Scientist: The target is an S1 motif domain-containing protein from Actinomycetes: MRPWRSVDGQFLYLPAGQDVWDQLRSRLQLGQQLTGTVVWVPNPRATGIGVDVDLPIGGFVDVFQLPHDTTRWPVVGTQMAFYVWWMDDRPQIRLLPADPHYRREDFDEWVLHEDTLAAAAYRAHHGTG

The starting design is a 90-residue minibinder: MRLREILRKVRKLRRKLKRLRKEVEKNNPDEELIPAIKDFNLMLDQFENTLDRYMKSPGVSPSVILQFAKILKILIQIFEKIIKKYRKKR

Predicted structure:
Amino acid sequence: MRPWRSVDGQFLYLPAGQDVWDQLRSRLQLGQQLTGTVVWVPNPRATGIGVDVDLPIGGFVDVFQLPHDTTRWPVVGTQMAFYVWWMDDRPQIRLLPADPHYRREDFDEWVLHEDTLAAAAYRAHHGTG
Amino acid sequence: MRLREILRKVRKLRRKLKRLRKEVEKNNPDEELIPAIKDFNLMLDQFENTLDRYMKSPGVSPSVILQFAKILKILIQIFEKIIKKYRKKR
């Protein structure tokens, strides 16, 4: 069962088990590109967006990577490319939109100063940013 | 405001939401209110996960802390709207 699914036009997050996550996480790499469909956007737009990446674990884009202008957020149903941004013990793949249009307006400057392993990995894979 | 204080307030909201959900399901299972509560619970879960990630990161900037505080204000406002809607339907 997918962690995100449509039930009568409403997308529901269904968390997968920890053992499924542990196995999947060992095969994913930071910066790996995935194609996904946006399946959840909160109203009002606040915390981020849920993404179905056709894996037994769902994806999520945190608000800090999304445009400050919320009219630029992708809508439910948008199919687009993402990079694996970060992962931890919680069963969810944190994603970064591959298209800069769907990223925060100051992403290139922000990512230079972001002090996380995800940002460091991004900078290493995409050159000096 | 510190990230730890923000996390404490998010956890307080989650406890309040749990109590509200039980009360709504028991007394007034509203077709609009239950989905709003479920959606808000997803918002809190995702926000807490992100907040925990930043609390484990070295050197969190003041601008990041301000962004978390702004989102917390929005979450409190959403919760207050849910409460008002429930009280009017009781």
């Amino acid at each position: 069962m997918r962690p995100w699914r449509s039930v009568d036009g409403q997308f529901l997050y269904l968390p997968a088990g920890q053992d499924v996550w542990d196995q999947l996480r060992s095969r994913l790499q930071l910066g790996q590109q995935l194609t996904g469909t946006v399946v959840w956007v909160p109203n009002p737009r606040a915390t981020g967006i849920g993404v179905d990446v056709d894996l037994p674990i769902g994806g999520f884009v945190d608000v800090f990577q999304l445009p400050h202008d919320t009219t630029r957020w992708p809508v439910v149903g948008t199919q687009m490319a993402f990079y694996v941004w970060w992962m931890d013990d919680r069963p969810q793949i944190r994603l970064l939109p591959a298209d800069p249009h769907y990223r925060r307006e100051d992403f290139d400057e922000w990512v230079l100063h972001e002090d996380t392993l995800a940002a460091a990995a991004y900078r290493a894979h995409h050159g000096t940013g | 405001m510190r990230l730890r204080e923000i996390l404490r307030k998010v956890r307080k909201l989650r406890r309040k939401l749990k109590r509200l959900r039980k009360e709504v399901e028991k007394n007034n299972p509203d077709e609009e209110l239950i989905p709003a509560i479920k959606d808000f619970n997803l918002m809190l879960d995702q926000f807490e996960n992100t907040l925990d990630r930043y609390m484990k990161s070295p050197g969190v900037s003041p601008s990041v802390i301000l962004q978390f505080a702004k989102i917390l204000k929005i979450l409190i406002q959403i919760f207050e709207k849910i409460i008002k809607k429930y009280r009017k339907k009781r």

Where do they meet?

Colleague: Binder helix 2 runs across target W40, F60, D62, R90 and R94, while helix 3 covers target F64 and P44. None of these binders has been made or tested, so structures and binding effects alike are predictions.

Scientist: Binder L42, in helix 2, rests against target W40. How does L42→Q affect the bound state?

Colleague: It is predicted to be stabilised, making this the baseline. Glutamine keeps W40, adds target L12 and hydrogen-bonds to the backbone of target F11 and Y13. Its amide probably satisfies a strand edge as leucine cannot.

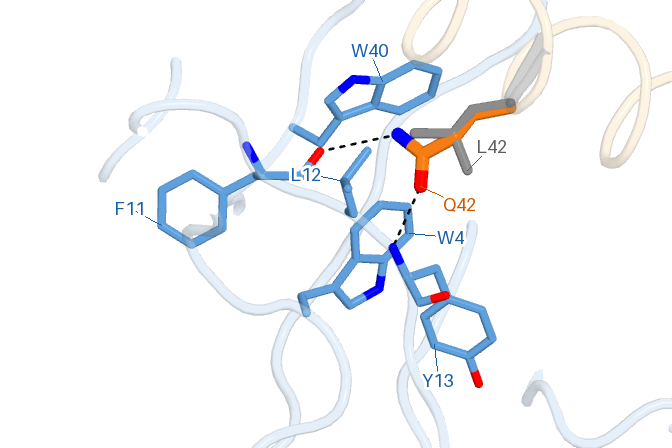
L42→Q beside target F11, Y13 and W40, with the old side chain gray, the new orange and target residues blue. In every panel, a dashed line is a polar contact in that particular model; the discussion ignores those that don't recur across predictions.

Scientist: Binder F47, also in helix 2, grazes target T47. Would F47→R lose grip?

Colleague: Yes, the predicted grip loosens sharply, and no reliable binding arrangement emerges. A charge may be poorly accommodated at this largely nonpolar spot.

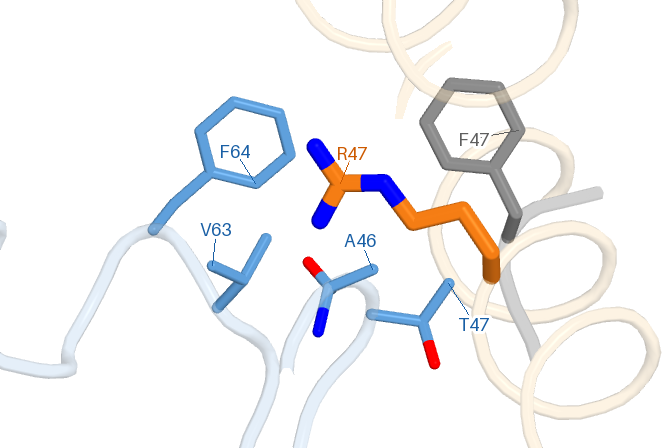
F47→R overlaid on the baseline pose near target T47, V63 and F64.

Scientist: In helix 2, N49 hydrogen-bonds to target R90, and Y54 brushes target F64 and W110. Would you keep N49→Q + Y54→N or drop it?

Colleague: Drop it; predicted binding suffers badly. The binder shifts, Q49 hydrogen-bonds to target R94 instead, and N54 finds no lasting partner. Either mutation could be responsible.

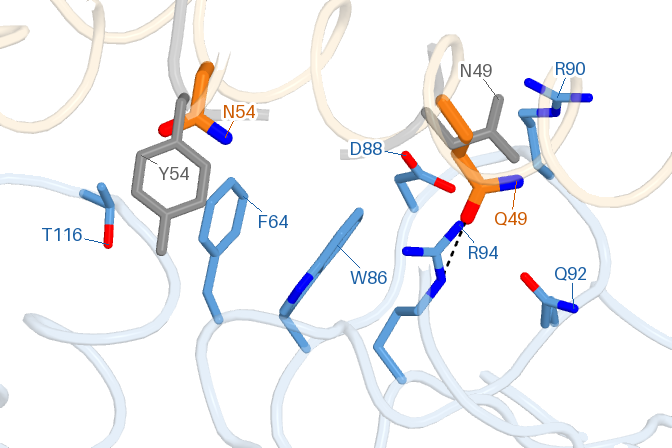
N49→Q + Y54→N near target F64, R90 and R94.

Scientist: The backbone of P35, in helix 2, hydrogen-bonds to target Q10; Q67, in helix 3, lies against target F64. Does P35→G + Q67→M tighten or loosen the complex?

Colleague: It loosens the modelled complex greatly. M67 adds target V63, but G35 hardly reaches Q10. Binder R53 leaves target W86 to pair with D62, close to positive R94, and binder T50 loses its R94 hydrogen bond. That disturbance may outweigh the added packing.

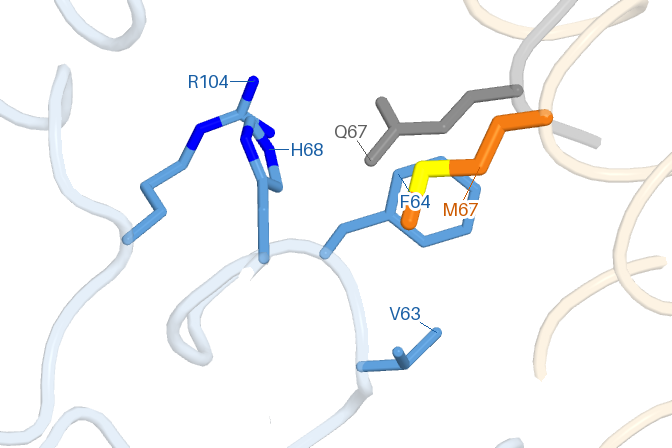
Q67→M beside target V63 and F64.

Scientist: In helix 2, K38 skims target Q10 and L12, and D39 hydrogen-bonds to target W40. Is K38→R + D39→E tolerated without losing affinity?

Colleague: Yes, predicted affinity even improves, and this becomes the baseline. R38 hydrogen-bonds to Q10 and rests on L12; E39 keeps the W40 bond and adds target P42. Longer reach plausibly helps, though the credit can't be divided.

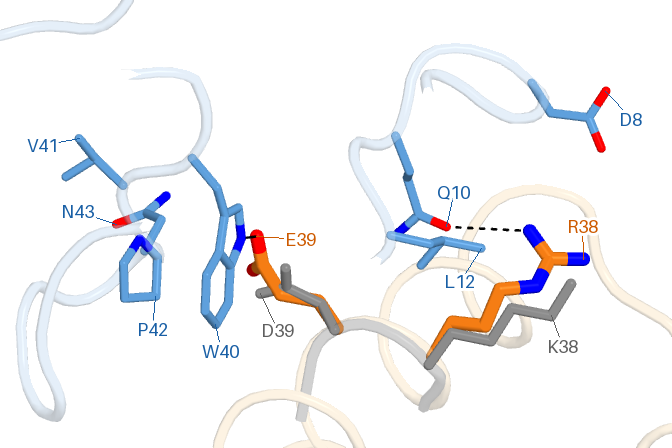
K38→R + D39→E near target Q10, L12, W40 and P42.

Scientist: Binder R38 now holds target Q10 and L12, while N49 bonds to target R90. Does R38→H + N49→Y favour binding or disfavour it?

Colleague: Neither, the predictions suggest, so the baseline stays. Y49 hydrogen-bonds to target D88 and spreads over R90, Q92 and R94. But H38 gives up L12, and binder Q42 loses its bond to target Y13. Gains and losses may cancel.

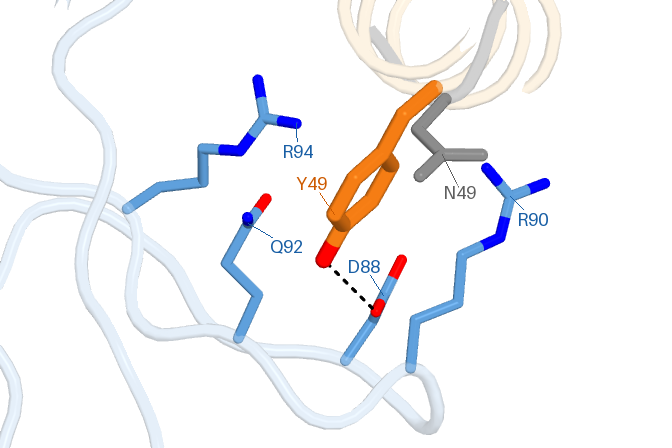
N49→Y among target D88, R90, Q92 and R94.

Scientist: Binder E39 engages target W40 and P42; L75, in helix 3, just reaches target T47. What does E39→D + L75→H do to the bound state?

Colleague: It is strongly destabilised in the model, with no dependable pose. Aspartate bonded to W40 in the starting design, so I suspect the polar histidine more, but that is unproven.

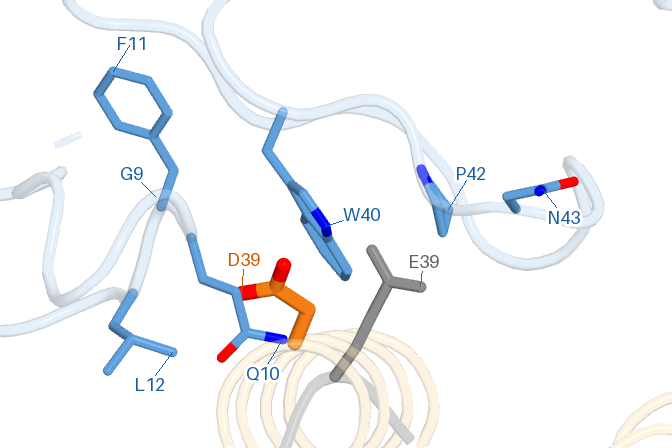
E39→D overlaid on the baseline pose near target W40 and P42.

Scientist: Binder R38 contacts target Q10 and L12, and Y54 lightly meets target F64, Q65 and W110. Would R38→N + Y54→V lose grip?

Colleague: Yes, its predicted grip loosens. N38 still hydrogen-bonds to Q10 but misses L12, and V54 only grazes F64. Both are shorter, so lost coverage is a plausible cause.

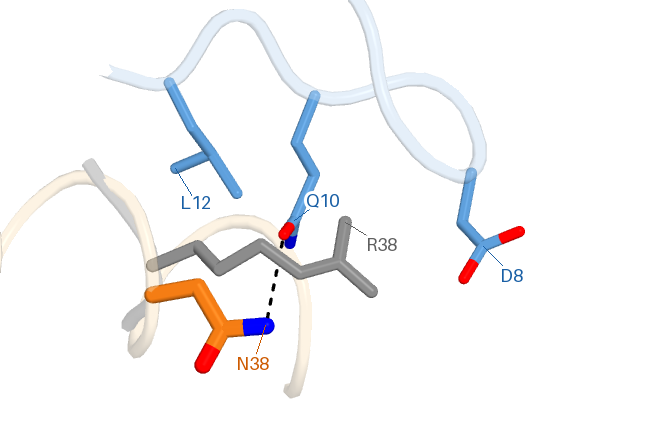
R38→N near target Q10 and L12.

Scientist: In this baseline, binder F47 sits against target T47, and loop residue S61 brushes target E114. Keep or drop F47→K + S61→H?

Colleague: Drop it; computed binding suffers severely, and no convincing complex forms. That echoes arginine at position 47, although H61 may contribute.

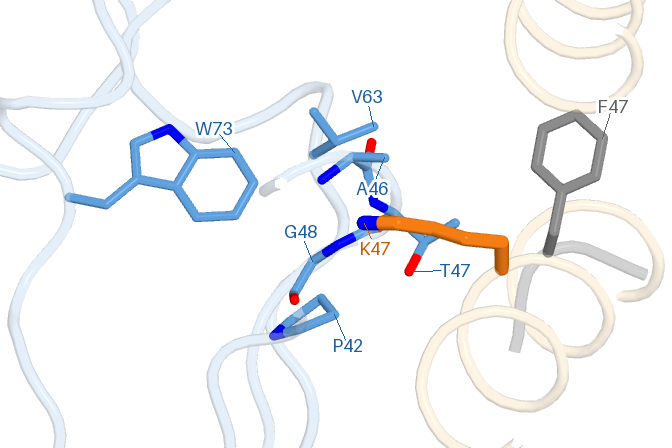
F47→K overlaid on the baseline pose near target A46, T47 and V63.

Scientist: Binder E39 bonds to target W40, and R53, in helix 2, leans on target W86. Does E39→G + R53→K tighten or loosen things?

Colleague: The modelled complex loosens considerably. Glycine abandons W40 and P42. K53 keeps W86 and forms a salt bridge with target D62, but approaches R94, which loses its hydrogen bonds to binder Q46 and T50. Either loss could matter.

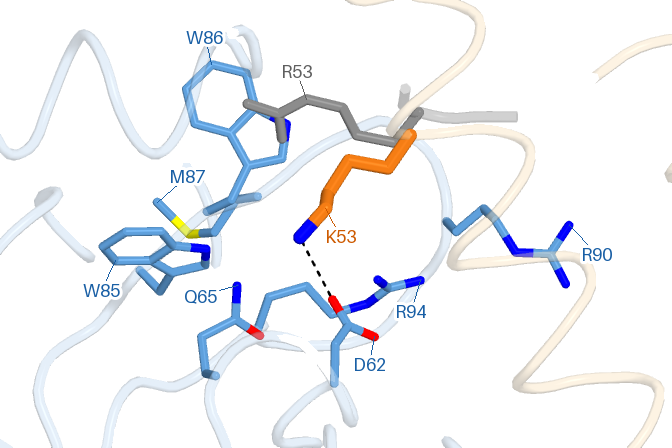
R53→K near target D62, W86 and R94.

Scientist: In helix 3, V64 skims target F64 and E114, and F68 rests on target F64. Is V64→E + F68→M tolerated?

Colleague: No, much predicted affinity is lost. The binder repositions, with E64 bridging to target R90 and R94 but nearing negative D62. M68 has no stable contact, and binder Q46 releases R94. The salt bridges apparently don't repay those losses.

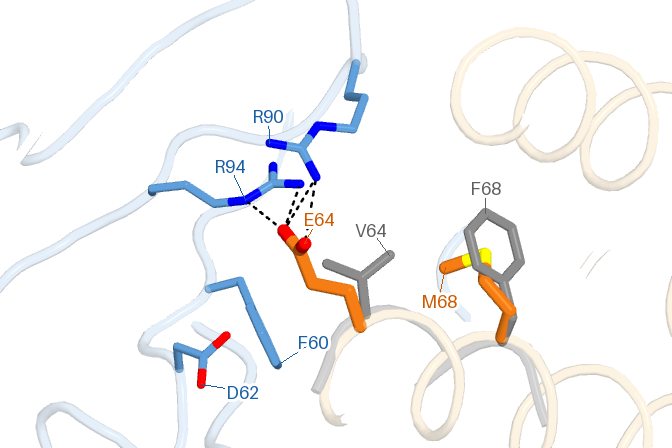
V64→E + F68→M near target D62, R90 and R94, with the old binder overlaid on the new pose.

Scientist: Q46, in helix 2, lies on target F60 and hydrogen-bonds to Q92 and R94; binder F68 meets target F64. Does Q46→G + F68→Y favour binding?

Colleague: The prediction strongly disfavours it, yielding no trustworthy pose. Glycine removes a central side chain and tends to weaken helices, though tyrosine's hydroxyl could also interfere.

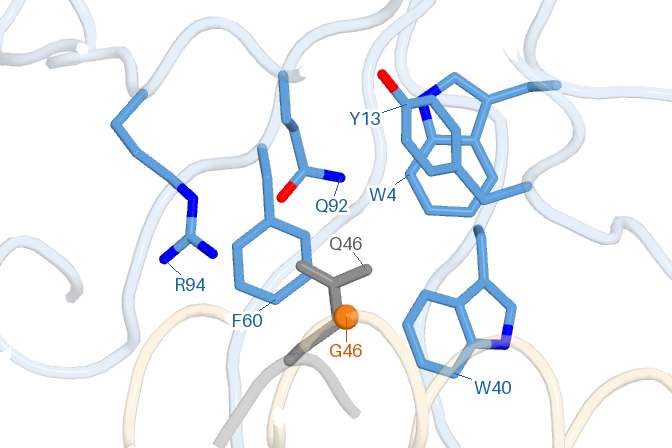
Q46→G overlaid on the baseline pose near target F60, Q92 and R94.

Scientist: Binder F47 touches target T47, and D52, in helix 2, forms a salt bridge with target R90. How does F47→W + D52→H affect the bound state?

Colleague: It is essentially unaltered in the model, so the baseline stands. W47 extends to target V63 and F64, while H52 scarcely meets R90. Extra aromatic packing may offset the lost salt bridge.

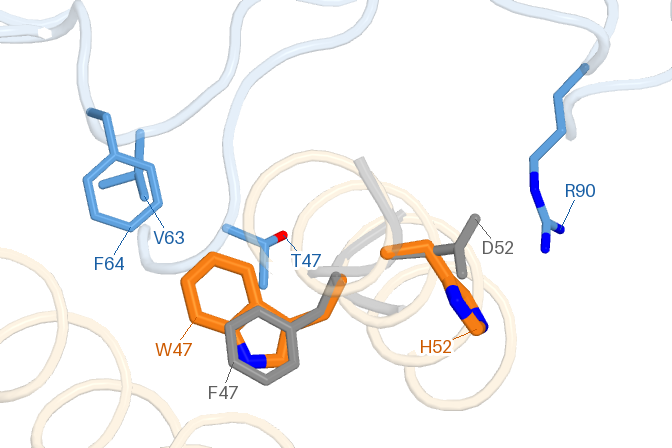
F47→W + D52→H near target T47, V63, F64 and R90.

Scientist: Binder E39 bonds to target W40, and Q46 to target Q92 and R94. Would E39→L + Q46→W lose grip?

Colleague: No, the predicted grip stays about the same, and we retain the baseline. L39 turns to target Q10 and L12. W46 covers target T47, F60, V63 and F64 and hydrogen-bonds to D62, perhaps compensating for the surrendered bonds.

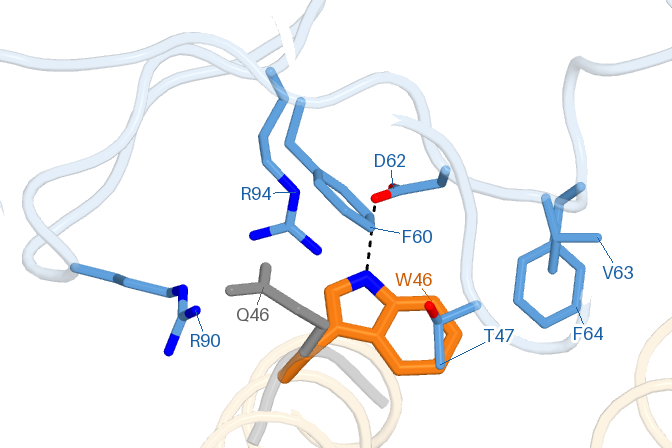
Q46→W among target T47, F60, D62 and F64.

Scientist: Binder E39 contacts target W40 and P42, and Q42 bonds to the backbone of target F11 and Y13. Keep or drop E39→D + Q42→R?

Colleague: Drop it; predicted binding suffers heavily. D39 loses P42, and R42 keeps Y13 but loses F11 and L12. Binder R53 again approaches target D62 and R94, while Q46's R94 bond disappears. Arginine probably fits the strand edge less well, since it cannot accept hydrogen bonds as glutamine can.

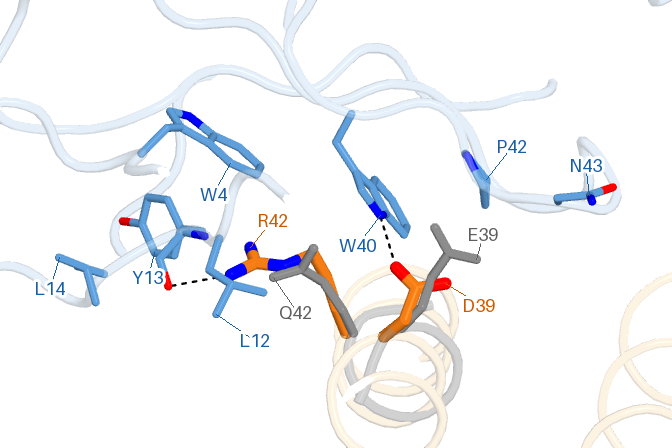
E39→D + Q42→R near target L12, Y13, W40 and P42.

Scientist: Binder N49 bonds to target R90, and R53 rests on target W86. Does N49→Y + R53→M tighten or loosen the complex?

Colleague: It tightens the modelled complex, giving a new baseline. Y49 again bonds to target D88 and covers R90, Q92 and R94. M53 keeps W86 without bringing positive charge near those arginines, and binder Y54 gains a hydrogen bond to target E114. Y49 made no net difference alongside H38, so its partner seems to matter, but neither mutation appears alone.

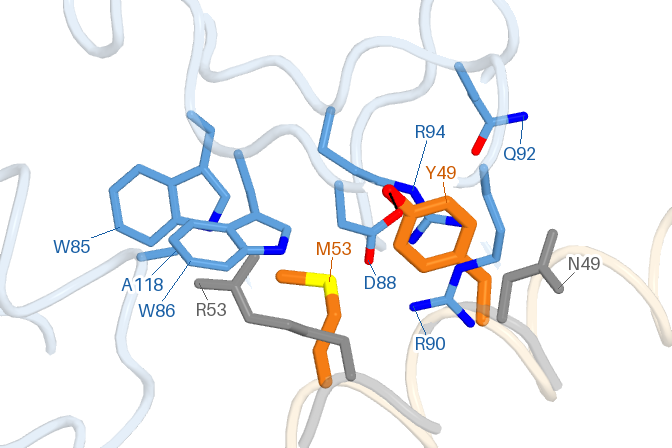
N49→Y + R53→M near target W86, D88, R90 and R94.

Scientist: Which design comes out best overall?

Colleague: That last one, carrying K38→R + D39→E + L42→Q + N49→Y + R53→M. It is predicted to bind far better than the start, with a confidently modelled interface: MRLREILRKVRKLRRKLKRLRKEVEKNNPDEELIPAIREFNQMLDQFEYTLDMYMKSPGVSPSVILQFAKILKILIQIFEKIIKKYRKKR

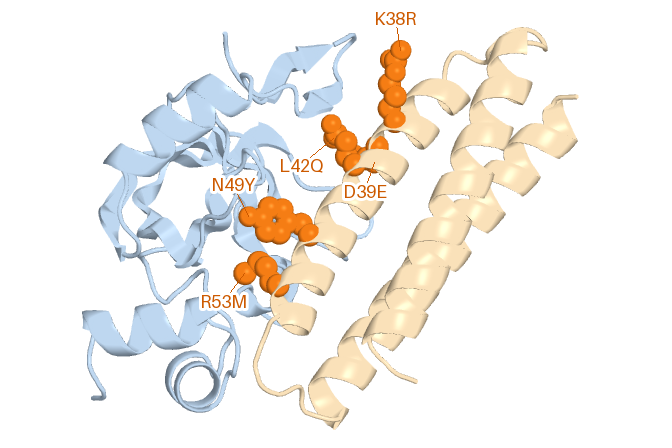
The final complex, with the target pale blue, the binder pale orange and side chains that differ from the start as orange spheres.

Scientist: So what does this target want from a binder?

Colleague: The predictions favour a helix 2 that combines hydrogen bonding with broad packing. Glutamine at binder position 42, against the backbone of target F11 and Y13, is the clearest case. Evidence from paired mutations supports long side chains at 38 and 39 for target Q10, L12 and W40, tyrosine at 49 across target D88 and R90, and uncharged methionine at 53 on target W86.

Binder Q46 and T50 hold target R94, although tryptophan at 46 can offer other contacts. Position 47 suits an aromatic ring, and binder Y54, F68 and I71 cover target F64.

The predictions argue against positive charge at 47 and arginine at 42. Variants that introduce glycine into helix 2, shrink Y54 or replace F68 also fare poorly, though always with a second mutation. And a new salt bridge is no bargain in these models when it comes at the cost of hydrogen bonds to target R94.